A binder design review for a DUF5675 family protein

The target was a DUF5675 family protein from an unclassified Siphonobacter.

Target sequence: AAPLKGCPVYLPTIMELLLSRKAKNDKATIAKLSVDGLFECYTLEDKDRGLRKDMPLDRIKKIKVHGQTAIPIGRYRVKLTYSNRFKRILPEIENVPGYLGIRIHSGNKSSHTEGCPLTGAWNGKDADWISDSRKAFDKLFVQLESADKRKEEIWITIESGYGDSIQETIAMNQVLVSATNFLEARPDSLMA

Starting minibinder sequence: MSEEEIEEAIAVVKAARDYLRERQPPGRAQLDINMLRSRVIRVLRARGVSEAEIARVVRGFRER

All structures described here were computed, and every change in binding reflects a prediction model's assessment of that variant's interface, not a measurement.

The first design changed R to K at position 47, in the binder's second helix, and predicted affinity held steady. The arginine had hydrogen-bonded to the backbone of target L183 while sitting near the target's like-charged R186. Lysine rested against L183 and bonded to the backbone of target E184 and R186 instead. Either long, flexible donor seemed able to serve here, and the starting sequence remained the running best.

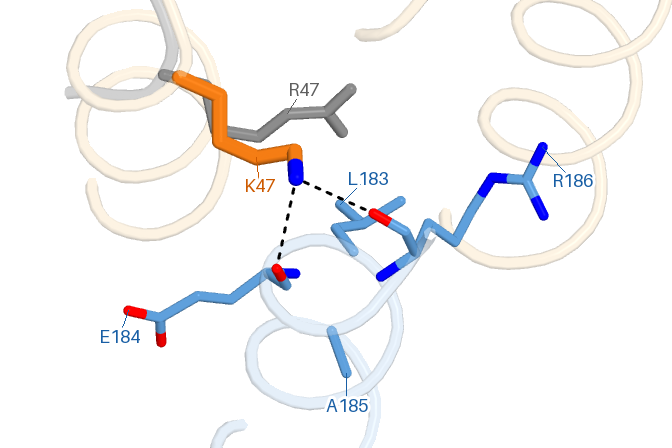
R to K at position 47 beside target L183, E184, A185 and R186, with the old side chain in gray, the new one in orange and target residues in blue. These views use one predicted model apiece and draw its polar contacts as dashes; the discussion ignores those that don't recur across predictions.

Changing N to R at position 34, also in the second helix, made no real difference to predicted affinity. A hydrogen bond to target E16 became a salt bridge, but the new positive charge also lay near target R75. Attraction and repulsion may have offset each other, and the mutation was not kept.

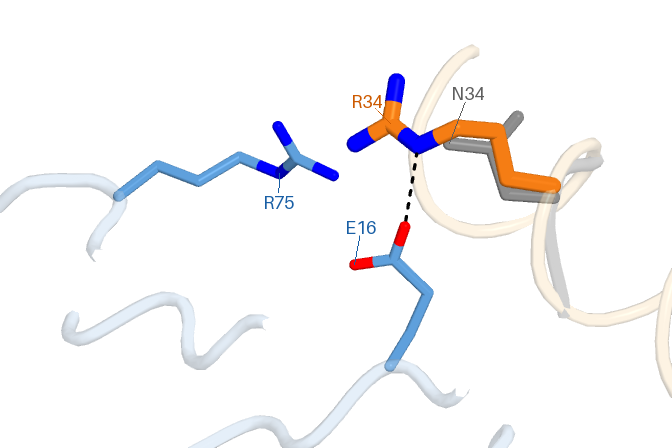
N to R at position 34, with target E16 and R75.

With I replacing R at position 42, further along that helix, predicted affinity fell. The arginine had formed salt bridges with target D36 and E152 and a hydrogen bond to the backbone of target I14. Isoleucine, shorter and uncharged, found no lasting partner. Those polar links were apparently worth more than any relief from removing a positive charge near target R150, so R42 stayed.

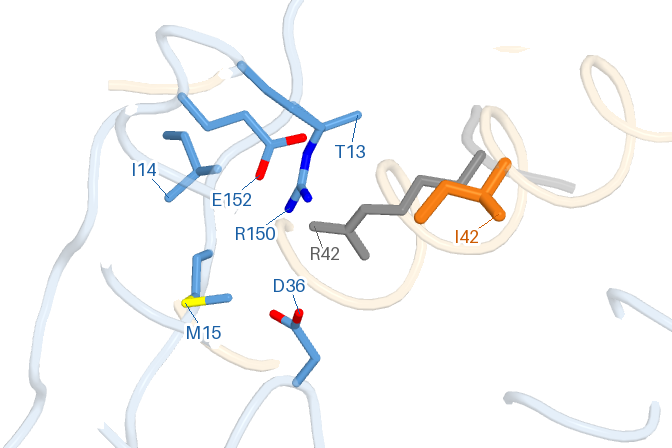
R to I at position 42, with target I14, D36, R150 and E152.

The next design changed E to Q at position 8, in the first helix, and predicted affinity was essentially unchanged. Glutamate had leaned against target F182, whereas glutamine only grazed it. Neither the charge nor the closeness of this contact seemed to matter much, and the running best stood.

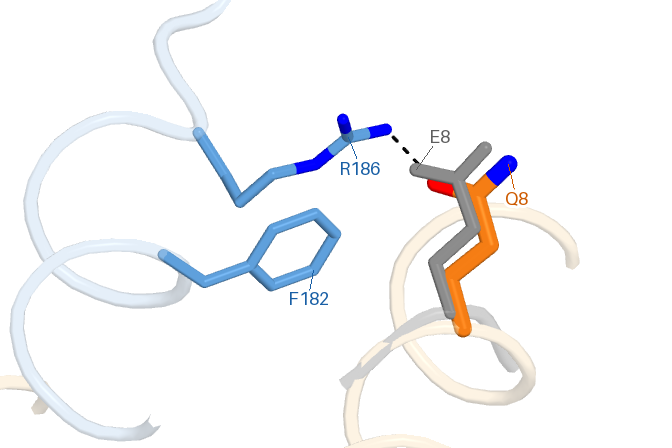
E to Q at position 8, with target F182 and R186.

Predicted affinity fell sharply when R was changed to L at position 39, in the middle of the second helix. The arginine had lain against target D36, L38 and T180 and hydrogen-bonded to T180. With leucine, the model could no longer place the binder reliably, leaving no new contacts to interpret. The site probably needed both arginine's reach and its polar tip, and the mutation was dropped.

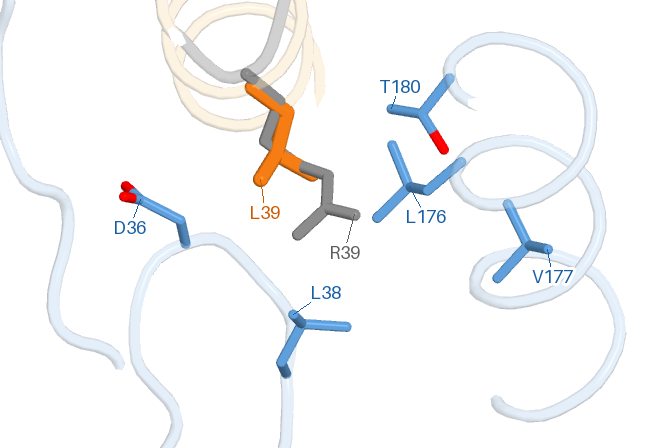
R to L at position 39, with target D36, L38, L176 and T180.

Changing R to Y at position 39 also brought a large fall in predicted affinity. Tyrosine is large and can donate a hydrogen bond, yet the binder's placement was again uncertain. A rigid, neutral ring appeared to be no substitute for a flexible, positive chain running between target D36 and T180. The binder kept R39.

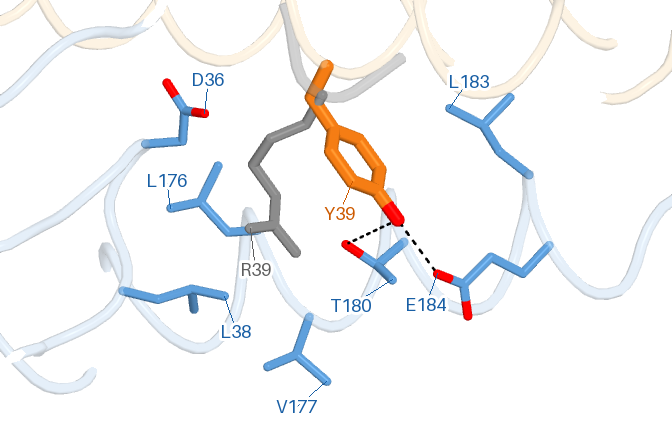
R to Y at position 39, with target D36, L38, T180 and L183.

A change of L to F at position 20, in the first helix, raised predicted affinity. Leucine had touched only target V175, while phenylalanine also reached M172 and L176 on the same target helix. Covering more of this hydrophobic surface was the likely benefit, even though binder V43 lost its contact with target T180. This design became the running best.

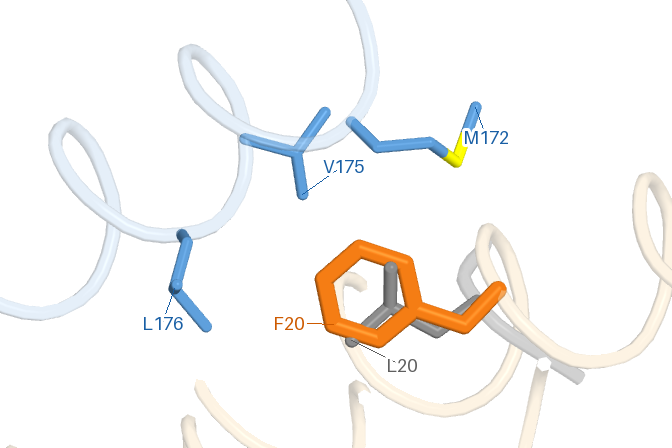
L to F at position 20, with target M172, V175 and L176.

On that background, R to W at position 47 lowered predicted affinity greatly. Tryptophan lay against target L183 but lost the arginine's hydrogen bond to that residue's backbone. Since lysine had been tolerated while making backbone bonds of its own, this spot seemed to favor a slender, positive donor over a bulky ring. The mutation was discarded.

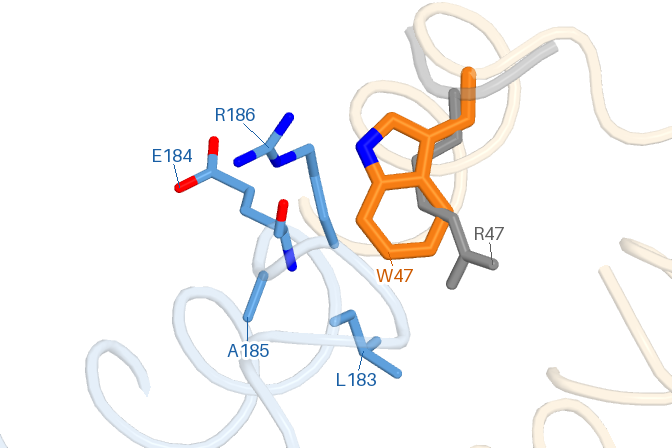
R to W at position 47, with target L183, E184, A185 and R186.

Predicted affinity stayed about level after a change of E to S at position 63, in the binder's C-terminal tail. Neither side chain held a consistent contact with the target, which fitted the lack of effect. E63 was retained.

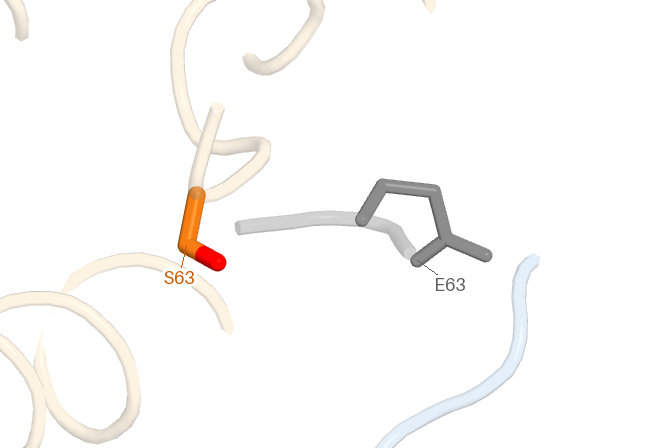
E to S at position 63, with the old binder laid onto the new pose and no target residue near enough to draw.

The design with M changed to E at position 35, in the second helix, showed a steep fall in predicted affinity. Methionine had nestled among target E16, D36, G37 and L176, and without it the model found no dependable binding arrangement. Glutamate would have brought a negative charge between acidic residues while removing a hydrophobic partner for L176, a plausible cause of the loss. M35 stayed.

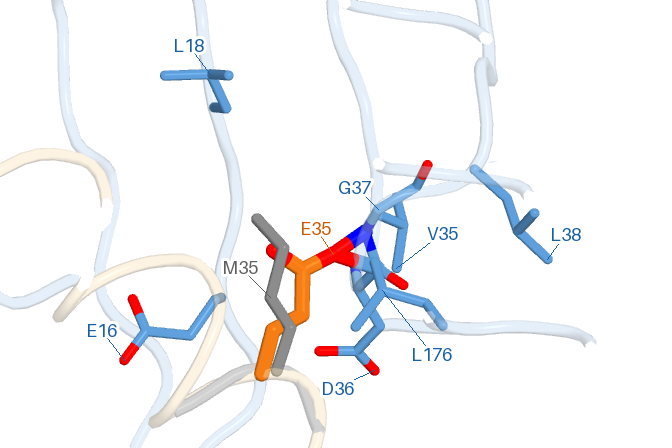
M to E at position 35, with target E16, D36, G37 and L176.

Shortening E to D at position 51, in the third helix, left predicted affinity much as it was. Glutamate had touched target Y10 and hydrogen-bonded to the backbone of target L11. Aspartate lay against V9 and L11 without that bond, and binder A55 lost touch with L11. The target's N-terminal loop seemed to accept either arrangement, and the mutation was not carried forward.

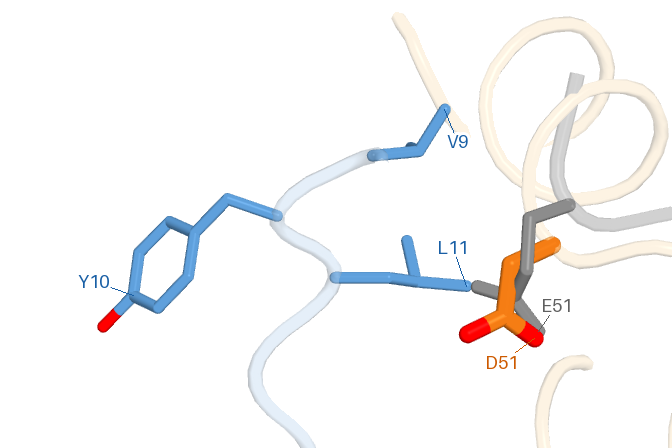
E to D at position 51, with target V9, Y10 and L11.

Predicted affinity rose with a change of V to S at position 40, in the second helix. Valine had sat against target L183, whereas serine only brushed L183 and T180, so its own contacts did not explain the gain. Elsewhere, binder V13 now met L183, and binder S38 and I41 met target T13, while binder R45 lost its hydrogen bond to T13. The smaller side chain may have let the helices settle differently. This design became the running best, carrying F20 and S40.

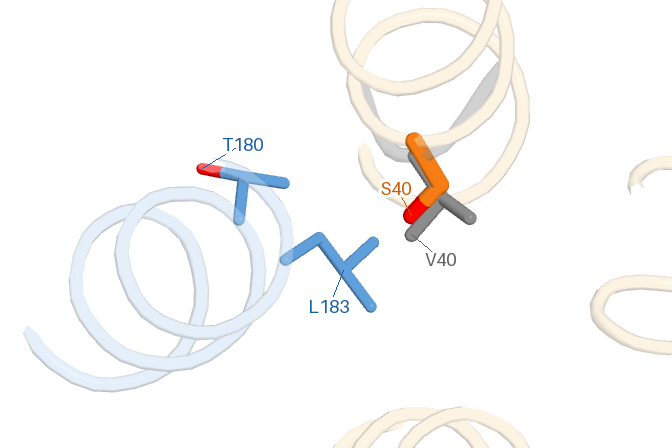
V to S at position 40, with target T180 and L183.

Trimming L to A at position 31, early in the second helix, caused predicted affinity to fall. Leucine had covered E16, L18 and T157 on the target's strands, while alanine made only glancing contact with that surface. Binder M35 also lost contact with target G37, and binder R39 with the side of target D36 it had lain against. Leucine's bulk probably helped seat this end of the helix, and it was kept.

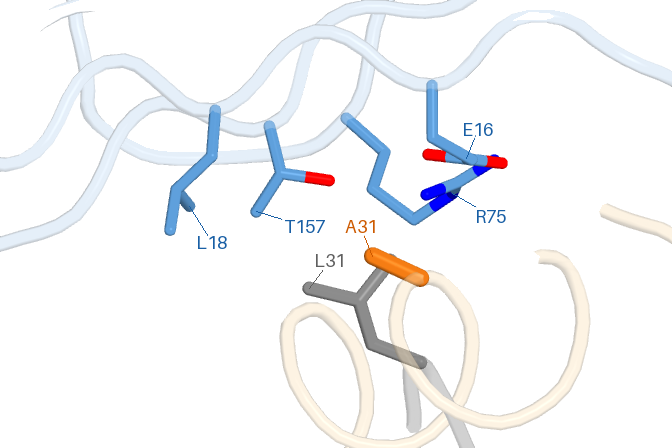
L to A at position 31, with target E16, L18, R75 and T157.

A change of S to Y at position 38, midway along the second helix, produced no clear shift in predicted affinity. Serine had touched target T13 and hydrogen-bonded to the backbone of I14. Tyrosine spread across T13, I14 and E16 but gave up that bond, and binder N34 and R37 lost their hydrogen bonds to the target too. Broader coverage, along with a new salt bridge from binder R28 to target D164, may simply have balanced these losses. S38 remained.

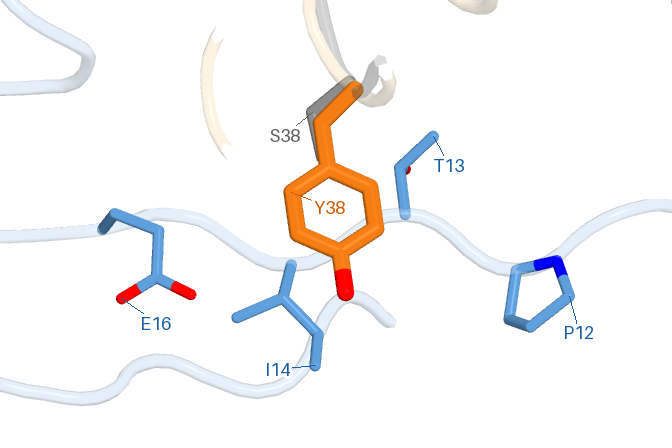
S to Y at position 38, with target P12, T13, I14 and E16.

Changing F to M at position 20 left predicted affinity about the same. Methionine gave up target V175 but still reached M172 and L176, which the original leucine had not. This suggested that reach mattered more here than an aromatic ring. The running best kept F20.

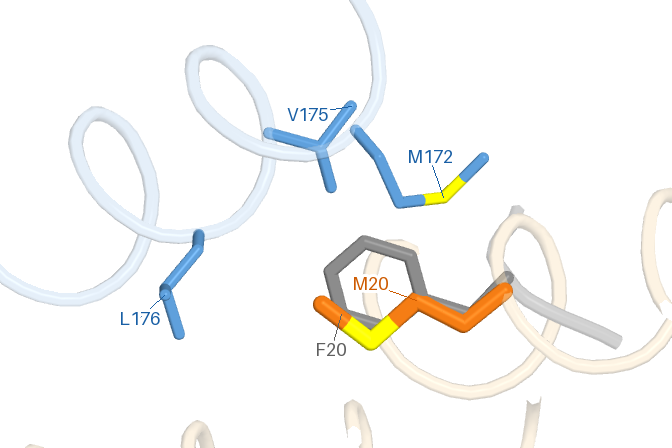
F to M at position 20, with target M172, V175 and L176.

When D was changed to Y at position 32, in the second helix, predicted affinity rose. Aspartate had only skimmed target M172 and L176. Tyrosine lay against M172 and hydrogen-bonded to target N173, so a ring with a polar tip seemed well suited to this partly hydrophobic surface. Binder R23 lost contact with M172, while binder R28 gained a salt bridge to target D164 and binder E63 met target I14. This design became the running best.

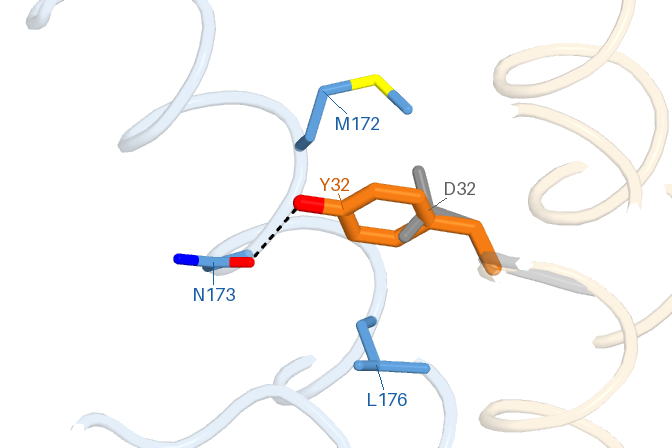
D to Y at position 32, with target M172, N173 and L176.

Swapping R to K at position 28, at the start of the second helix, had no appreciable effect on predicted affinity. Lysine preserved the arginine's salt bridges to target E159 and D164, suggesting that either positive side chain could serve this acidic patch. The running best was unchanged.

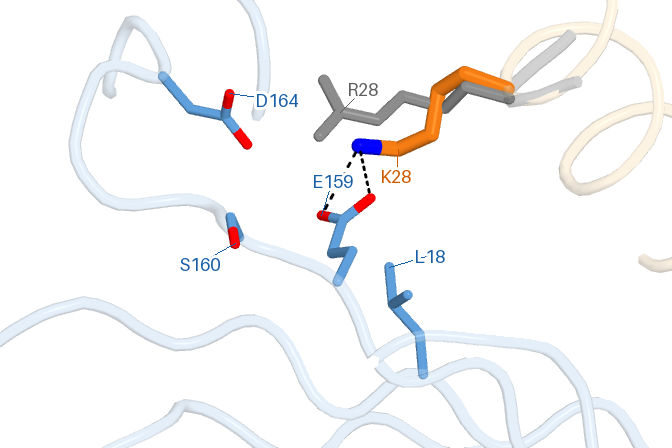
R to K at position 28, with target L18, E159, S160 and D164.

The best design overall combined L to F at position 20, V to S at position 40 and D to Y at position 32. Its predicted affinity was far above that of the starting design, and its interface was modelled with confidence.

Final sequence: MSEEEIEEAIAVVKAARDYFRERQPPGRAQLYINMLRSRSIRVLRARGVSEAEIARVVRGFRER

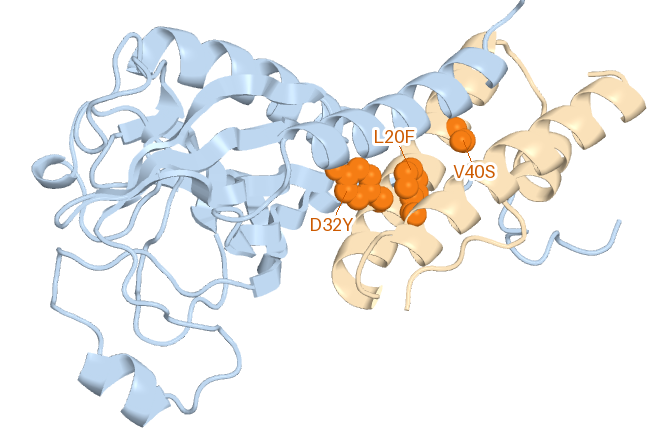
The final complex, with the target in pale blue, the binder in pale orange and the side chains that differ from the start as orange spheres.

The predictions favored a binder whose second helix carried the core of the interface. That meant arginine at position 39 against target D36 and T180, methionine at 35 between the target's acidic residues and L176, arginine at 42 for target D36 and E152, and a hydrophobic side chain such as leucine at 31 over target L18 and T157. On the target helix bearing M172 and L176, they favored phenylalanine or methionine at binder position 20 and tyrosine at 32, which also reached N173. Serine was preferred to valine at 40, for reasons that remained uncertain. Arginine or lysine served at both 28 and 47, and binder positions 8, 34, 38, 51 and 63 tolerated the substitutions tried without gaining from them. The changes to avoid, by these predictions, were leucine or tyrosine at 39, a negative charge at 35, a bulky ring at 47, loss of the positive side chain at 42, and trimming 31 to alanine.